A minibinder against a VapC family toxin from Geminicoccus

The binder covered a mixed surface on its target, a type II toxin-antitoxin system VapC family toxin from Geminicoccus. The surface ran from the N-terminal segment across exposed backbone and nonpolar side chains to the end of a helix, with a cluster of charges to one side. All structures and binding outcomes here are predictions, with no affinity measurements behind them.

Target sequence: MIPEMQRFLLDTNIVVRWLYQPERIPLDIQDRLRRSVTAPMFSAVTPYELTLKSNIGKLGLDVADLLERLASYGFMELPVRAVHAVEAGRLPLFHRDPFDRLLVAQARIEDCILVTTDTQLAAFDVTVHHVPR

Starting design, a minibinder of 72 residues: MEELSERVKENLKEVTEEVIRLMEERGLKVLSKKVEYRPKHNNLIVVRFEVENPKGRIRDYYLAVHAEDLEQ

In the starting model, the binder's first helix lay over target P3, M5 and V37. Its third strand formed backbone hydrogen bonds with target R7, T38 and A39, while binder N53, R57 and R59 gathered around target D111. Each mutant was made from the current lead, the best design up to that point, and compared with it.

1. With R38K/Y61S, the binder was predicted to bind the target far worse. The ring of binder Y61 had rested against target R7 and T38, which serine scarcely reached, and the neighboring Y62 lost its backbone hydrogen bond to target T38. Binder R38 had only grazed target M76, and lysine made no lasting contact. Removal of the ring was the likelier cause, although the changes were not separated. The starting design remained the lead.

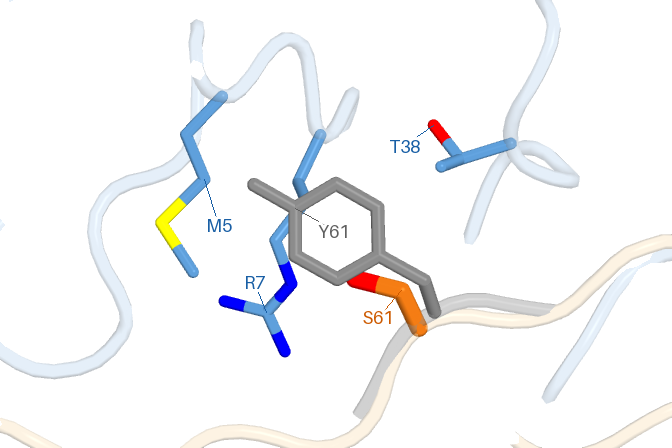
Binder change Y61S near target M5, R7 and T38, with the old side chain in gray, the new one in orange and target residues in blue. The close-ups each come from a single predicted structure, whose polar contacts are dashed; the text counts only contacts that most of the models share.

2. L28M/R59L improved predicted affinity for the target. Binder R59 had formed a salt bridge with target D111 and a hydrogen bond to the backbone of I109, but it also held a positive charge beside target R7. Leucine gave up those bonds and still lay against target R7 and E110, while binder M28 newly brushed target M5. The gain came despite losing the salt bridge from binder R57 to target D111 and the backbone bond from binder Y62 to target T38, which suggested that relief of charge repulsion mattered. This mutant became the current lead.

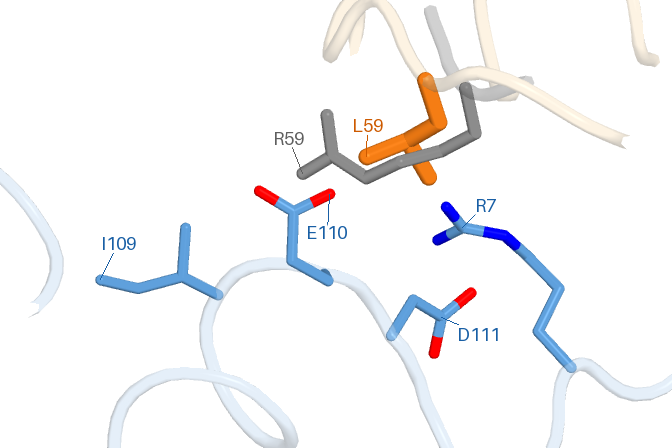
Binder change R59L among target R7, I109, E110 and D111.

3. In modelled binding, M23N/L59M made the binder inferior to the current lead. Methionine at binder position 59 met target R7 and E110 much as leucine had. The clearer difference lay in the helix, where the short, polar N23 hardly reached target M5 and binder V19 lost contact with target V37. Binder Y61 picked up contact with target M5, but apparently this did not make up for the thinner nonpolar cover. The lead was unchanged.

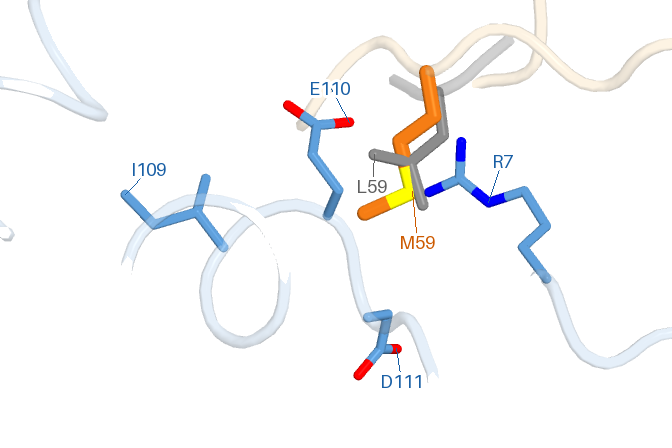
Binder change L59M beside target R7, I109, E110 and D111.

4. Our calculations indicated that L22Y/L59I strongly disfavored complex formation. Binder L22 had nestled against target P3 and M5. Tyrosine lay against target I2 and M5 instead and hydrogen-bonded to the P3 backbone, while binder R26 lost both its own bond to that backbone and its contact with target M5. Isoleucine at binder position 59 kept leucine's partners. The larger ring may have displaced R26, though a cost from isoleucine's branched shape could not be excluded. Neither change was kept.

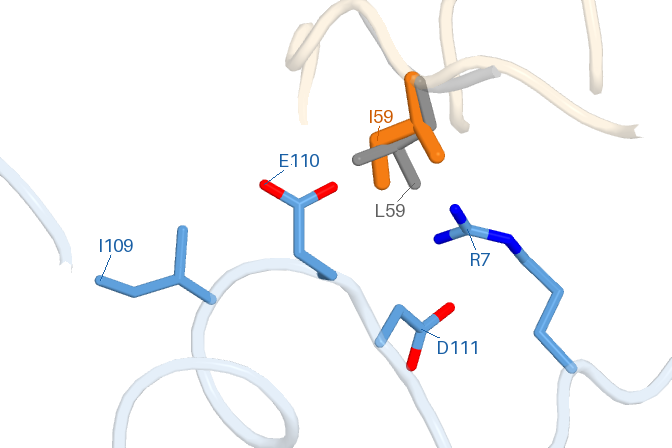
Binder change L59I with target R7, I109, E110 and D111.

5. The L22P/N53Y changes were predicted to hurt binding severely. Proline still touched target P3 and M5, but it lacks the amide hydrogen needed within a helix, and binder V19 came away from target V37. At binder position 53, asparagine had only skimmed target D111, and tyrosine did little more against D111 and R7. Binder M28, Y61 and Y62 gained contacts, so a distorted helix was a more plausible explanation than a simple loss of contact. The mutant was discarded.

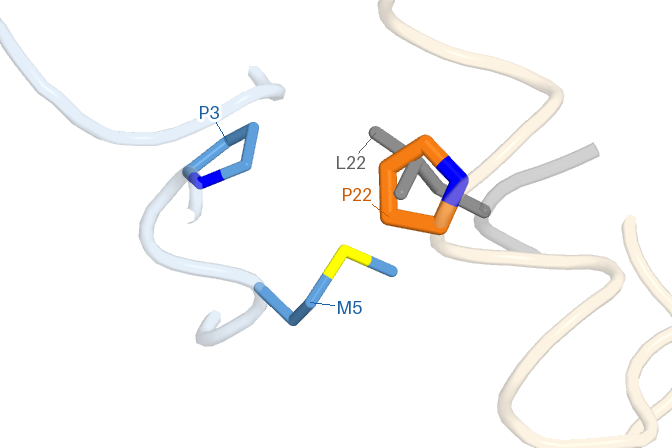
Binder change L22P next to target P3 and M5.

6. Following M23F/N53K, the modelled complex was about equally stable. Phenylalanine took over methionine's contact with target M5, and binder K53 formed a salt bridge with target D111. Binder Y62 regained its backbone bond to target T38, while binder R26 lost its bond to the backbone of target P3. Gains and losses may have cancelled, and a surface salt bridge often yields little because both partners must shed water. The current lead stood.

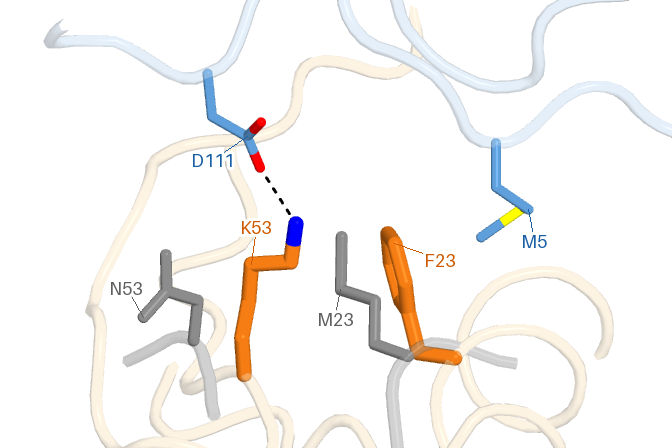
Binder changes M23F/N53K with target M5 and D111.

7. With R57K/Y61E, the binder was expected to bind far worse. Binder R57 had hydrogen-bonded to the backbone of target I109. Lysine kept that bond, added one to the backbone of target R108 and paired with target D111, which binder N53 also bonded. Glutamate at binder position 61 formed a salt bridge with target R7 and a hydrogen bond to T38. These polar gains did not explain the loss. As in mutant 1, however, the ring at position 61 was gone, suggesting that this site needed a broad aromatic face more than a complementary charge. Both changes were dropped.

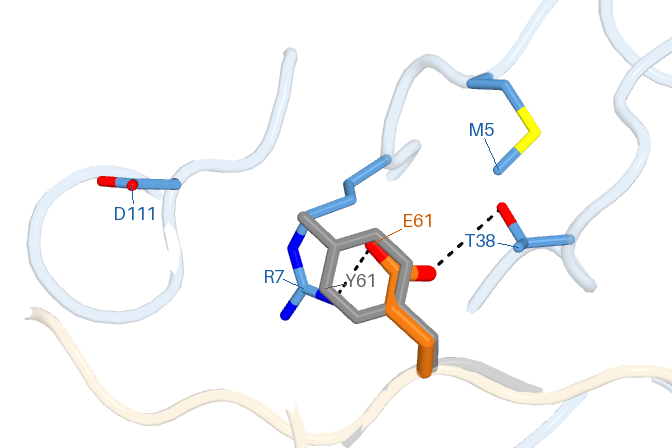
Binder change Y61E among target M5, R7, T38 and D111.

8. V46M/Y62W weakened predicted affinity. Binder M46 kept valine's contact with target M76 and extended to G74. Binder W62, like tyrosine, lay against target M76 and bonded through its backbone to A39, and it added a backbone bond to T38. Elsewhere, binder L44 gained contact with target S72, but binder H66 lost its hydrogen bond to that residue's backbone. Two larger side chains around target M76 may have crowded the fit. The lead stayed as it was.

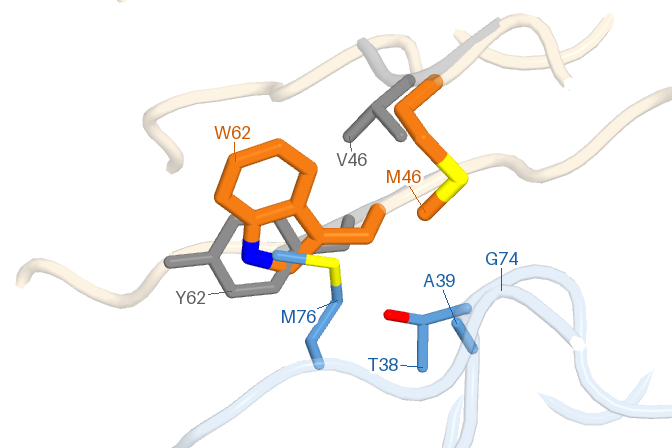
Binder changes V46M/Y62W near target T38, A39, G74 and M76.

9. R38K/L59A left the binder inferior to the current lead in predicted binding. Alanine was too short to maintain leucine's close contact with target R7 and E110, and binder K38 again lost arginine's light touch on target M76. Position 59 probably needed enough bulk to reach its neighbors, but R38K had also been present in mutant 1 and could have contributed to both losses. Neither change was carried forward.

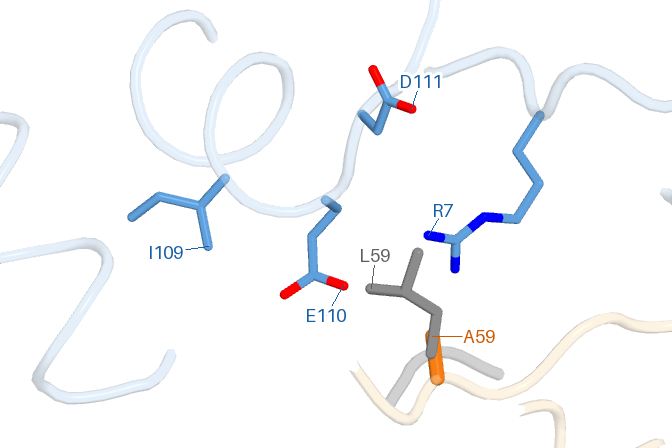
Binder change L59A facing target R7, I109, E110 and D111.

10. The calculations indicated that L44F/L59N greatly disfavored complex formation. Binder N59 hydrogen-bonded to target R7 and E110 but lost leucine's close fit against E110. Binder F44 spread from target G74 onto S72 and Y73. Around it, binder N42 replaced H66 in bonding to the backbone of target S72, and binder R38 settled against target M76. Either this rearrangement or the cost of dehydrating a small amide could have outweighed the new contacts. The lead was retained.

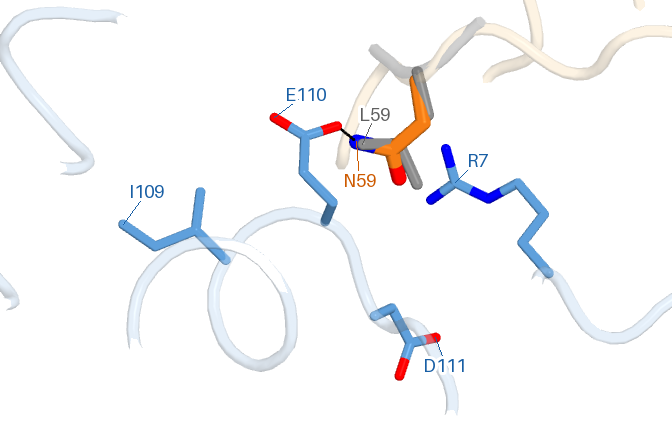
Binder change L59N among target R7, I109, E110 and D111.

11. The H41F/L59R changes hurt predicted binding. Phenylalanine preserved the contact of binder H41 with target A71 but could not supply its hydrogen bond to target E68. Binder R59 recovered its bonds to target I109 and D111, and the bonds of binder R57 and Y62 lost in mutant 2 also returned. So did the positive charge beside target R7. That repulsion and the missing bond to E68 were both plausible costs, and the mutant was set aside.

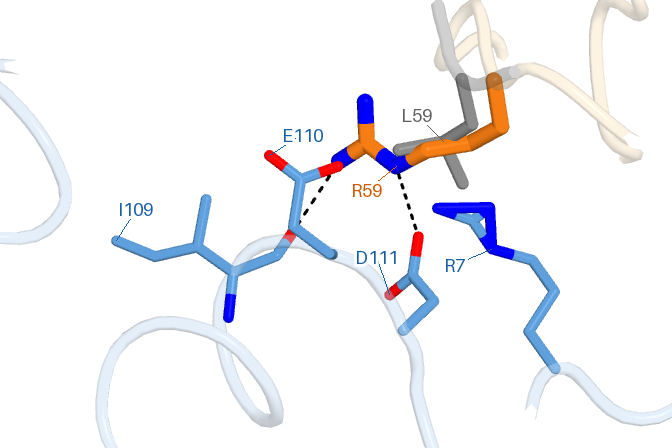
Binder change L59R beside target R7, I109, E110 and D111.

12. Following R26D/L63Q, the complex was computed to be less stable. Binder R26 had laid its long side chain against target M5 and hydrogen-bonded to the backbone of P3. Aspartate, short and unable to donate such a bond, only brushed M5. Binder position 63 had marginal contact with target V37 as either leucine or glutamine. The contacts therefore pointed to R26D, although an effect of L63Q on the binder's fold remained possible. The changes were not kept.

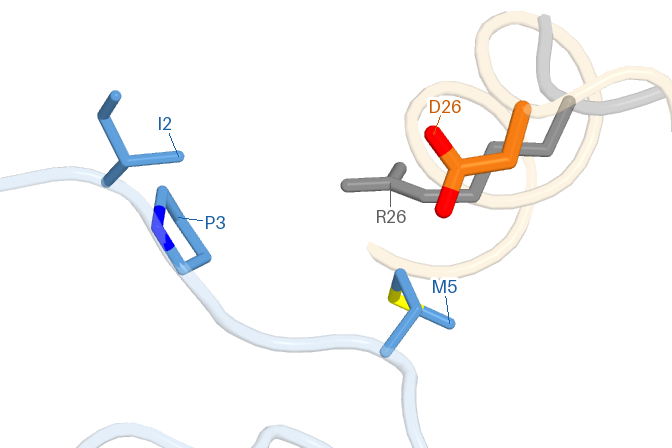
Binder change R26D near target I2, P3 and M5.

13. With L59H/Y61W, the binder was predicted to bind better. Histidine kept leucine's contacts with target R7 and E110, reached D111 and hydrogen-bonded to both acids. Being mostly neutral, it could probably do so without repelling R7. Tryptophan extended tyrosine's footprint from target R7 and T38 onto M5 and V37. Binder N53 gained a hydrogen bond and R57 a salt bridge to target D111, while binder M23 loosened from target M5 and R26 lost its bond to target P3. Both changes suited their surroundings, and neither could be credited alone. The mutant became the current lead.

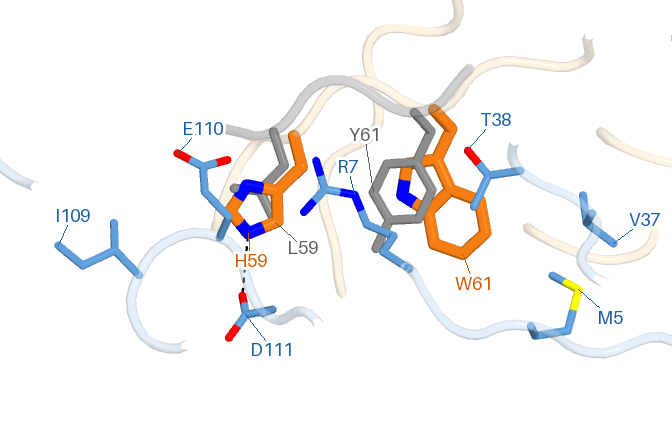
Binder changes L59H/Y61W with target M5, R7, V37, T38, I109, E110 and D111.

14. K40Q/K55R left predicted affinity essentially as it was. Both positions lay in binder loops and made no persistent contact with the target before or after. Exchanging one long polar side chain for another away from the interface apparently mattered little, and the lead was unchanged.

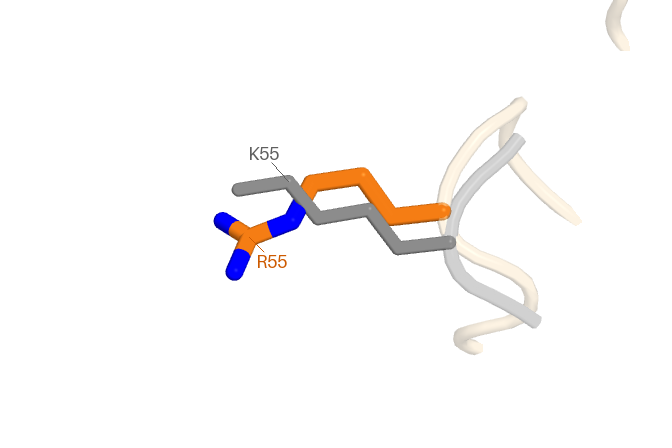
Binder change K55R, with no target residue near enough to be drawn.

15. In the binding predictions, M23F/H59R made the binder inferior to the current lead. Binder F23 restored close contact with target M5, and binder W61 reached target Q6. Arginine formed salt bridges with target E110 and D111 and bonded to the I109 backbone, but again put a positive charge next to target R7. Binder N53 lost its hydrogen bond to target D111, and R57 fitted less closely there. Since M23F had been tolerated in mutant 6, albeit in a different setting, arginine was the likelier liability. The lead was kept.

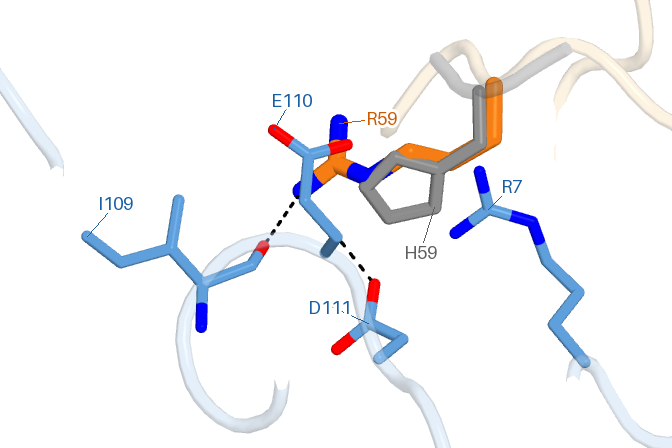
Binder change H59R among target R7, I109, E110 and D111.

16. Our calculations indicated that N42K/Y62W disfavored complex formation. Binder K42 lay against target S72, which asparagine had only grazed, and binder H41 also met that serine. Binder W62 retained tyrosine's backbone bonds and its contact with target M76, and it reached F75, but binder V46 lost its hold on M76. Together with mutant 8, this suggested that tryptophan was too bulky here, though it was never tried alone. Neither change was adopted.

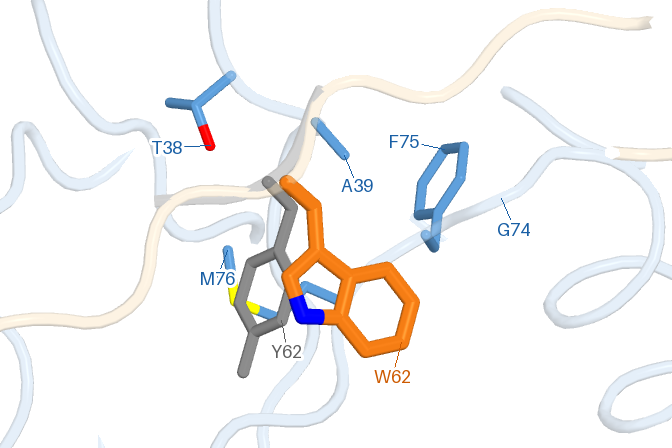
Binder change Y62W near target T38, A39, G74, F75 and M76.

The best design overall was mutant 13, which differed from the start by L28M/R59H/Y61W. It was predicted to bind better than the starting design, and its interface was modelled with confidence.

Final sequence: MEELSERVKENLKEVTEEVIRLMEERGMKVLSKKVEYRPKHNNLIVVRFEVENPKGRIHDWYLAVHAEDLEQ

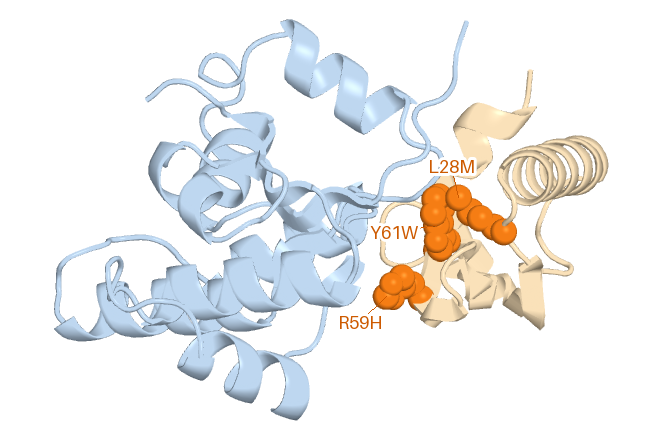
The whole final complex, with the target in pale blue, the binder in pale orange and the side chains that differ from the start as orange spheres.

On this target, the predictions favored a binder strand whose positions 60 and 62 held the backbone bonds to target R7, T38 and A39, with a large aromatic at position 61 covering target M5, R7, V37 and T38. Binder position 59 fared best with a medium-sized, uncharged side chain: leucine, or histidine when accompanied by W61. Binder N53 and R57 supplied polar partners for target D111.

Around this center, the favored designs kept nonpolar binder V19 and L22 and the long R26 over target V37, P3 and M5. They also kept binder V46 and Y62 against target M76, binder L44 against target G74, and binder H41 and H66 as hydrogen-bond partners for target E68 and S72. Because changes came in pairs, the cautions were inferences. The predictions argued against arginine at binder position 59, loss of the ring at 61, proline or tyrosine at 22, short polar residues at 23 or 26, and added bulk at 44, 46 or 62.